The starting design is a 64-residue minibinder that lays two helices and the loop between them against an Hpt domain protein from Bacteriovoracales.

Target sequence: MLFNDKNLVAMFHGDEDIFLEIKADFIRTYQEMVDRIKDAAKHNDADELQISAHTLKGVLSTFCAEPIKELAFELETMGKEKVTSGALEKTLALEVQMKQLIKELENFDSSSMK

Starting binder: SPAESDEEELARLARFLQNFAENADFDFDYGEDDGGSSAYDFLRRIYNYLSSRFARVARRLAAA

Predicted starting complex, target first:
């Protein structure tokens, strides 16, 4: 499981409606965030890599998705250090994990927030 | 009796907002000047939703 269930319930303070709203927003927008990182990696744009990866890392904190957050942090660090070699491969791995996270969030029983 | 009063809903929403703000890990120095930043847009959408929730409860309390 790509997120911690207990931490997720604690994050939303038991409010199922807030969780469902934020989850729906994330499902609508996550690919755009991933594509921004891919574009930065493809163009060797270290500054944009840092910014775009930082954005995704912050959003992932909302879902307590620590394994994927670590990948985003690595990409942010690469951008900060002006190293773009290997960034595209790492972003493609991140994308696979993001798609799996979406599946796990969709399967999470949100009524357990109550 | 209802599971949650209006006052209890306000308190719960306030606790979520506090917890969310404490755990948000965004560096806003990255460019808050354009509506193209997805971090800024994400936070704005969440805060707009919360504002609407607070407003609805406030309207109920004012009508009572």

All structures and binding effects here are model predictions, and experiments might show something different.

The binder's first helix sets F16 against target M11, F12 and I18. Its second lines up F42, I46 and Y49 along target V59, I22 and I18, while the loop runs past target H54, T55 and G58. Around this largely hydrophobic contact, binder R12 and R53 form salt bridges with target D15, and binder R45 forms one with target D25. This design is the first reference, and each round modifies the best design so far.

Round 1 tries G36D/Y49V. G36 has no lasting target contact, while Y49 rests on target I18 and E21. Predicted binding is weaker, and no reliable pose emerges. Losing either the flexible loop glycine or the aromatic ring could be responsible.

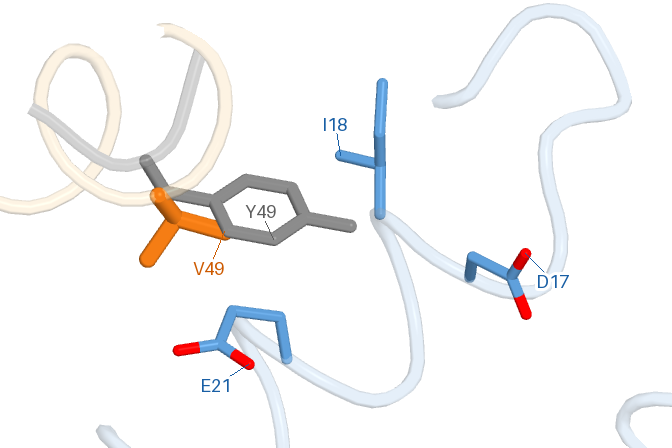
Y49V overlaid on the earlier pose near target D17, I18 and E21, with the old side chain gray, the new one orange and target residues blue. Throughout, dashed lines are the polar contacts of just the one model drawn; the text counts only contacts that most of the models share.

Round 2 makes N23A/F28P, where N23 lies against target M11 and F28 has no regular partner. The result is weaker predicted binding, with the binder's placement uncertain. Proline may restrict the loop unfavorably, though its effect cannot be separated from the alanine's.

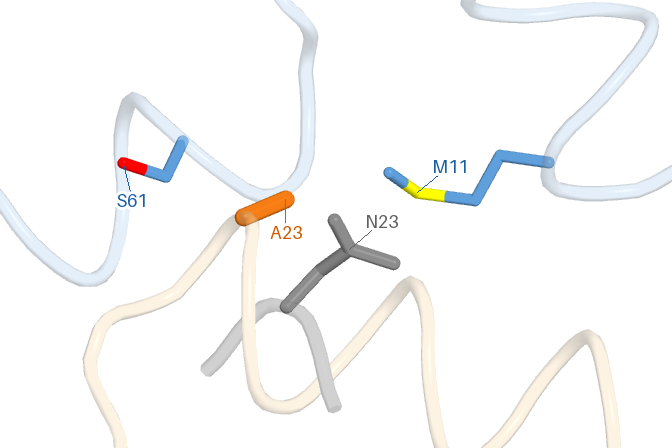
N23A beside target M11 and S61.

In round 3, F16W/D27E changes the ring touching target M11, F12 and I18, along with a loop residue that has a backbone hydrogen bond to target H54. Predicted binding weakens, leaving no dependable pose. Tryptophan may be too bulky for this patch, but the longer acid could also contribute.

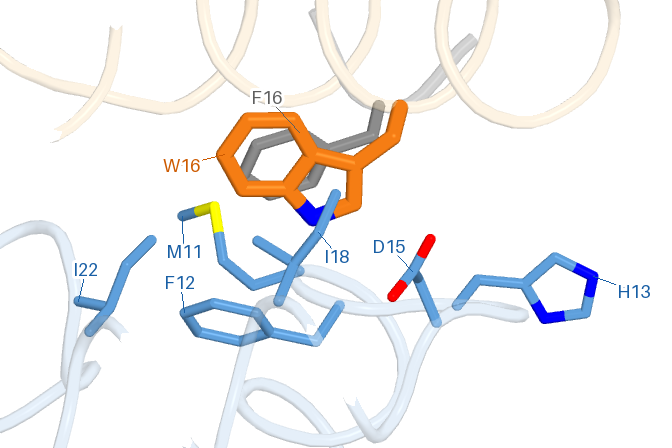
F16W among target M11, F12, H13 and I18.

Round 4 reverses two charges with R15E/R45E. R15 leans on target H13, and R45 pairs with target D25. Predicted binding is about the same, so the starting design remains the reference. E15 still touches target H13, while E45 sits near the like charge of target D25 but bridges to target R28. The new attraction plausibly offsets the repulsion.

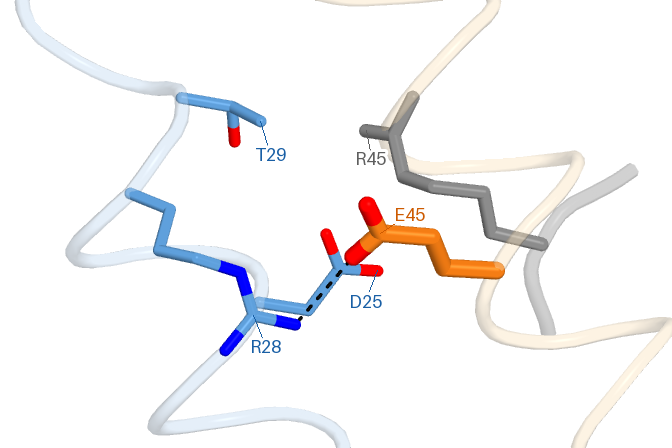
R45E with target D25, R28 and T29.

Round 5 brings I46S/Y49V to the second helix, where I46 touches target I22 and Y49 covers target I18 and E21. Predicted binding is far stronger, and this becomes the reference. Both smaller residues keep those partners, but the pose shifts: N23 gains a backbone hydrogen bond to target S61, and A24 meets target G58. F42 now nestles among target I22, D25, F26, M33, V59 and F63. Less bulk probably lets the helix settle differently against this hydrophobic surface. Y49V also appeared in the weaker round 1, so valine there is no guarantee of a gain.

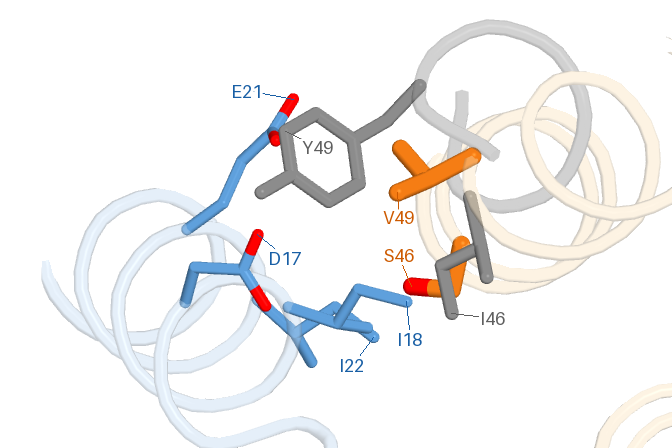
I46S and Y49V facing target I18, E21 and I22.

Round 6 combines R12K/F16M/F26Y/Y40R. In the reference, R12 bridges to target D15, F16 contacts target M11, F12 and D15, binder F26 lies on target H54 and T55, and Y40 grazes that threonine. Predicted binding comes out weaker. K12 touches target H13 without the salt bridge, M16 meets target F12, H13 and I18, and Y26 disengages. Binder D34 also loses links to target R36, I51 and T55, suggesting that both the loop and the first helix have a poorer hold.

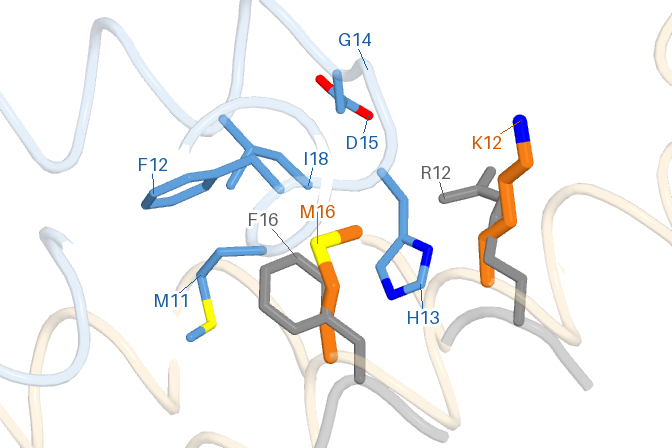
F16M and R12K near target F12, H13, D15 and I18.

The replacements in round 7 are F20M/F42A. F20 rests on target T62, and F42 occupies the pocket around target F26, V59 and F63. Predicted binding is far weaker. The binder adopts a different pose, with M20 still on target T62 and A42 touching only target G58. A methyl group cannot fill the space of a ring, which makes F42A the likelier cause.

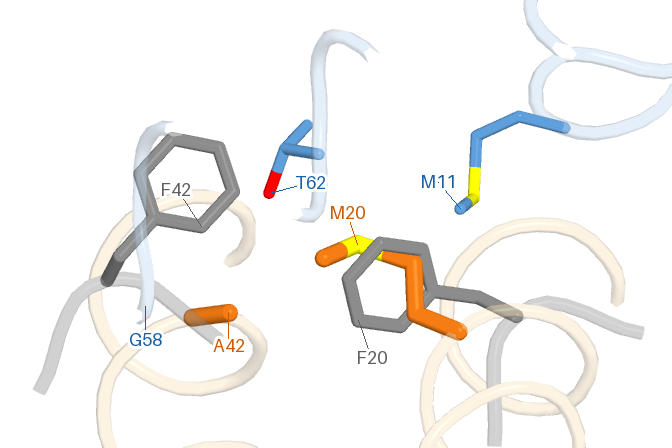
F42A and F20M near target M11, G58 and T62, with the old binder overlaid on the new pose.

Round 8 tests R12M/F20I, changing the arginine at target G14 and D15 and the ring on target T62. Much weaker predicted binding follows, without a trustworthy pose. Methionine cannot form the salt bridge, and beta-branched isoleucine may fit the helix poorly.

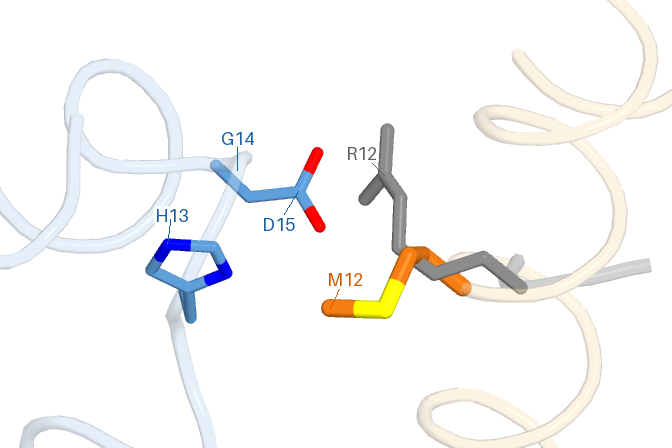
R12M superimposed on the earlier pose beside target H13, G14 and D15.

Round 9 introduces D34P/R53A. D34 bonds with target R36 and T55 and touches target I51, while R53 bridges to target D15 and D17 and lies on target I18. Predicted binding weakens sharply, and the binder cannot be placed reliably. Proline removes the loop's carboxylate and constrains its backbone, a plausible cause, although the arginine's salt bridges go too.

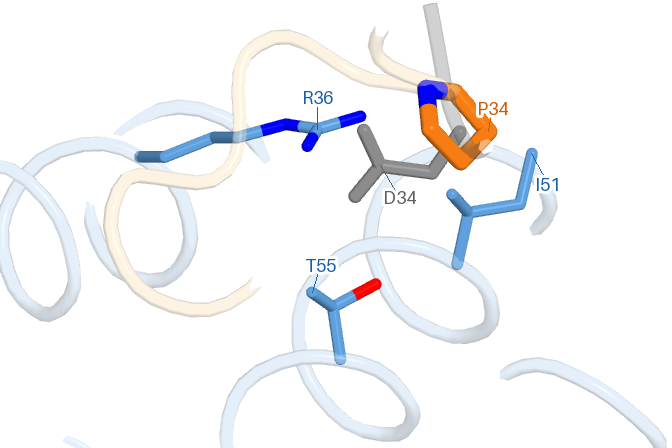
D34P mapped onto the earlier pose near target R36, I51 and T55.

With N23I/S37E, round 10 alters the residues hydrogen bonded to target S61 and R36, respectively. Binding is predicted to be far weaker, and no clear pose forms. A branched side chain may crowd the close approach at position 23, and placing an acid near target R36 does not rescue the pair.

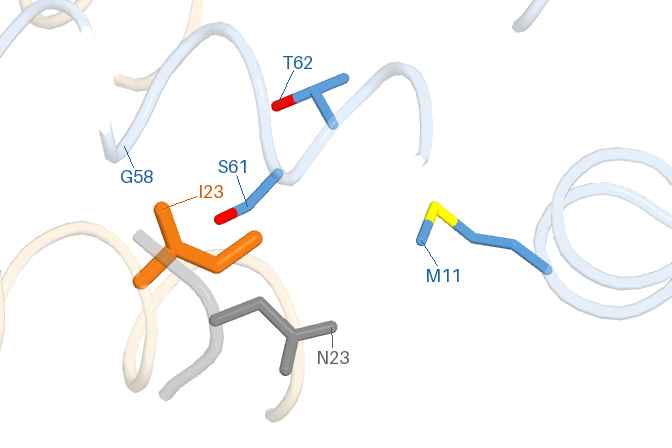
N23I overlaid on the earlier pose by target M11, G58, S61 and T62.

Round 11 applies R12K/F20Y/D25S/S38D. R12 pairs with target D15, F20 touches target T62, binder D25 has a backbone hydrogen bond to target H54, and S38 bonds to target E32. Predicted binding is much weaker, with the pose unresolved. Repulsion between D38 and target E32 is one possible cause among several.

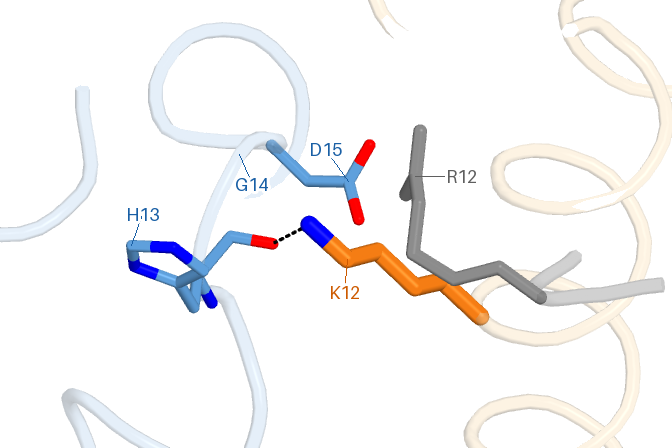
R12K next to target H13, G14 and D15.

Round 12 makes F26Q/S37D/F42Y/R45H. Binder F26 lies on target H54 and T55, S37 bonds to target R36, F42 fills its pocket, and R45 pairs with target D25. This gives far weaker predicted binding and no convincing pose. Burying a tyrosine hydroxyl in the mostly nonpolar pocket could be costly, but the other replacements may share the blame.

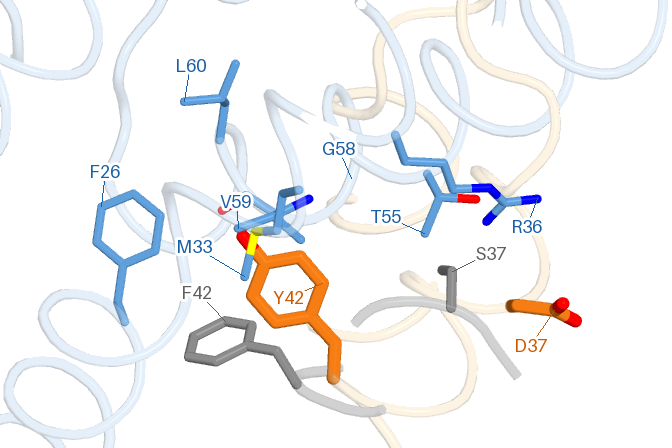
F42Y and S37D placed on the earlier pose among target F26, M33, R36, T55 and V59.

Round 13 tries L17I/A24S. L17 has no persistent target contact, and A24 sits against target G58. Predicted binding is stronger, and both replacements enter the reference. S24 stays on target G58 and I17 remains unengaged, while R12 and F16 pick up target H13. F16 leaves target M11, and F20 leaves target T62. The first helix may have adjusted, but the contacts do not clearly explain the gain.

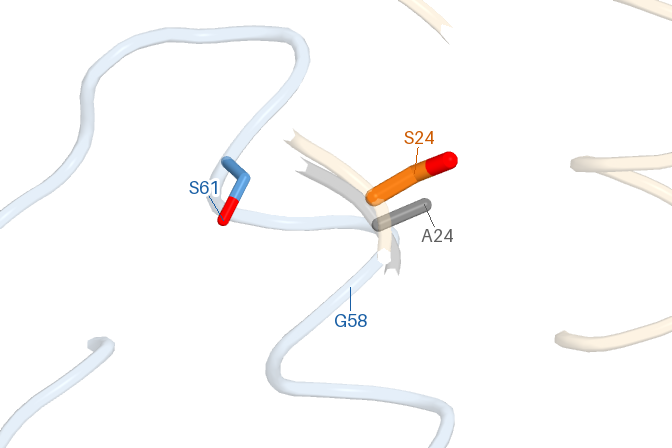
A24S beside target G58 and S61.

Round 14 combines N19D/N23A/S37N/S38P. N19 bonds to target H13, N23 contacts target M11 and S61, S37 bonds to target R36, and S38 bonds to target T29 and E32. Predicted binding strengthens, and all four are carried forward. D19 keeps its hydrogen bond, and A23 keeps the backbone bond to target S61, which needs no asparagine side chain. N37 makes only glancing contact, while P38 fits against target E32, M33 and R36. G36 gains a backbone bond to target R36 as D34 loses its salt bridge there, and F20 returns to target T62.

Proline often suits the start of a helix, and here it may steady the second one while adding nonpolar contact, though no replacement is tested alone. The presence of N23A also suggests that round 2 suffered from F28P or from the earlier pose.

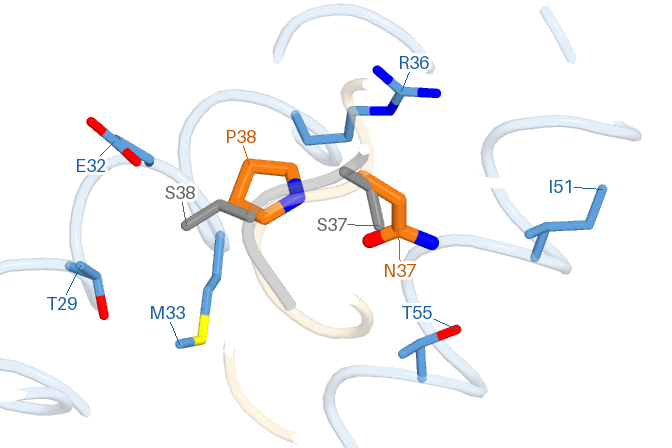
S38P and S37N near target E32, M33, R36 and T55.

In round 15, Y40T/R60Q replaces a tyrosine that skims target T55 and an arginine without a stable target partner. Predicted binding is essentially unchanged, and the reference stands. T40 is equally peripheral and Q60 stays unengaged. G36 loses its bond to target R36, apparently at little cost.

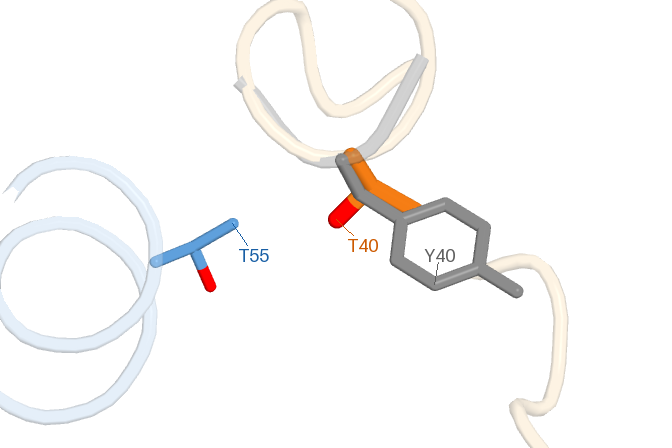
Y40T beside target T55.

Round 16 tests E9D/Y40T, pairing the same replacement near target T55 with one at a glutamate outside the interface. Predicted binding holds level, so neither is kept. D9 finds no partner and T40 only brushes the target, suggesting that the ring at position 40 contributes little.

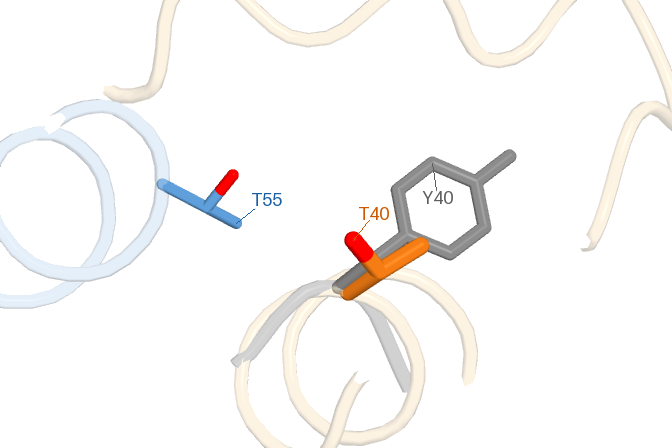
Y40T and the neighboring target T55.

Round 17 makes F16I/A23P. F16 now lies on target F12, H13 and I18, and A23 on target M11 and S61. Predicted binding becomes far weaker. I16 no longer reaches target I18, P23 loses its contacts, and binder S24 and D25 let go of target G58 and H54. Proline probably distorts the end of the first helix, where the backbone itself engages the target, and isoleucine may add to the loss.

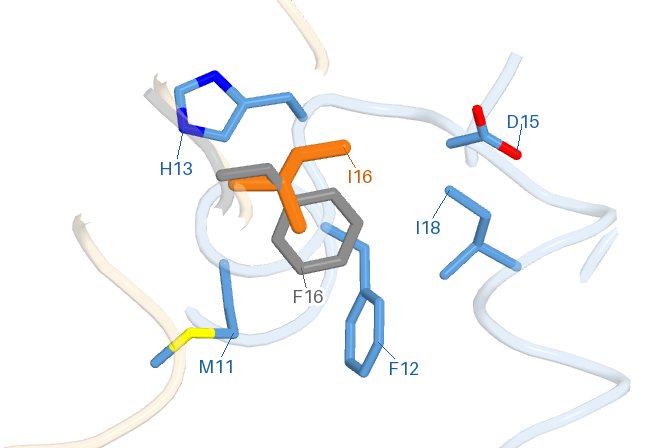
F16I among target F12, H13 and I18.

Round 18 tries F16L/R53A, changing the same ring and the arginine that contacts target D15 and I18. There is no clear change in predicted binding, and the reference is retained. L16 keeps the ring's partners and F20 gains target F12 and I22, perhaps compensating as A53 gives up the salt bridge. Position 16 appears able to work without an aromatic ring.

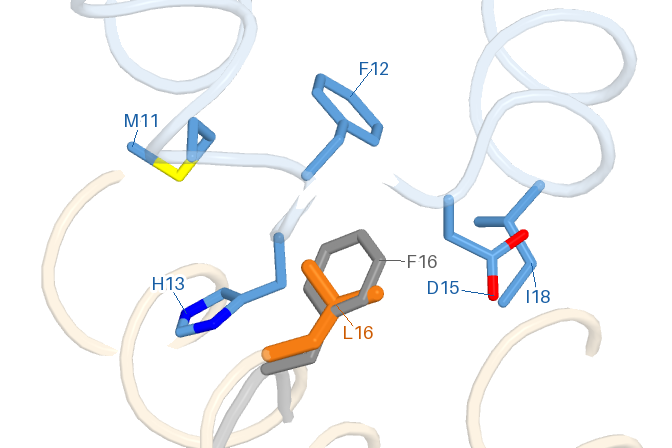
F16L against target F12, H13 and I18.

Round 19 pairs L50I/R53A. Both original residues touch target I18, and R53 also bridges to target D15. Predicted binding stays about the same, and neither replacement is adopted. I50 moves to target I22, while A53 only grazes target I18. With R53A tolerated twice, D34P looks the likelier culprit in round 9, although the reference then was different.

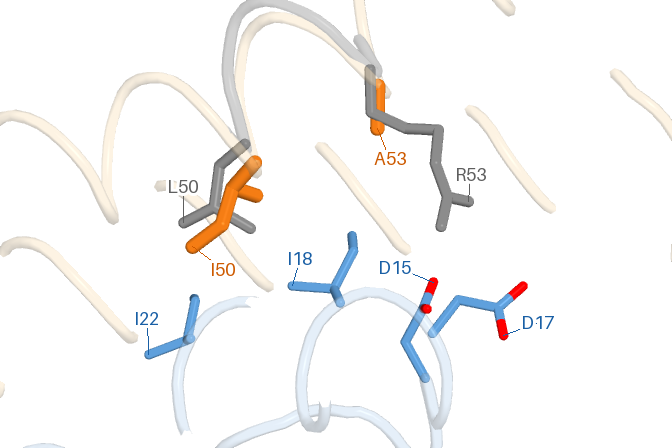
R53A and L50I near target D15, D17, I18 and I22.

The best design overall comes from round 14. It carries L17I/N19D/N23A/A24S/S37N/S38P/I46S/Y49V, with a confidently modelled interface and far stronger predicted binding than the start.

Final binder: SPAESDEEELARLARFIQDFAEASDFDFDYGEDDGGNPAYDFLRRSYNVLSSRFARVARRLAAA

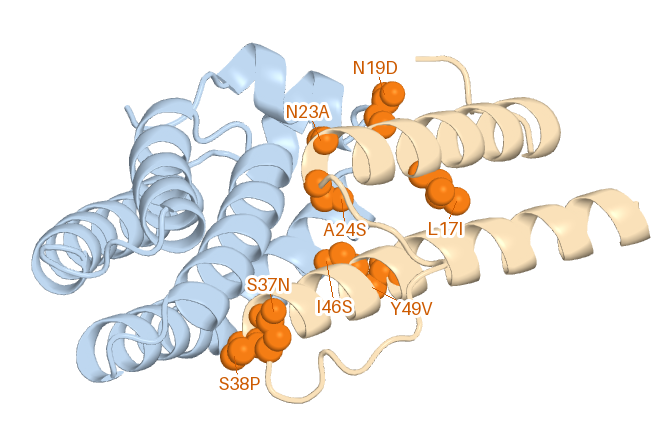
The final complex, with the target pale blue, the binder pale orange and side chains that differ from the start shown as orange spheres.

For this target, the predictions favor a phenylalanine at binder position 42, seated among target I22, F26, M33, V59 and F63. They favor smaller neighbors along that helix, with S46 and V49 together facing target I22, I18 and E21. Position 16 suits phenylalanine or leucine reaching target F12, H13 and I18. Small residues at 23 and 24 fit the close approach to target S61 and G58, and proline at 38 fits beside target M33, although each arrived with other replacements.

At the polar rim, the predictions support keeping R12 against target D15, since every variant replacing it fares worse, while positions 15, 40, 45 and 53 each tolerate some change. They argue against alanine or tyrosine at 42, proline or isoleucine at 23, and proline at loop positions 28 or 34, and they give reason to leave F20 alone. Because these cautions all come from combined replacements, they identify likely risks without isolating a cause.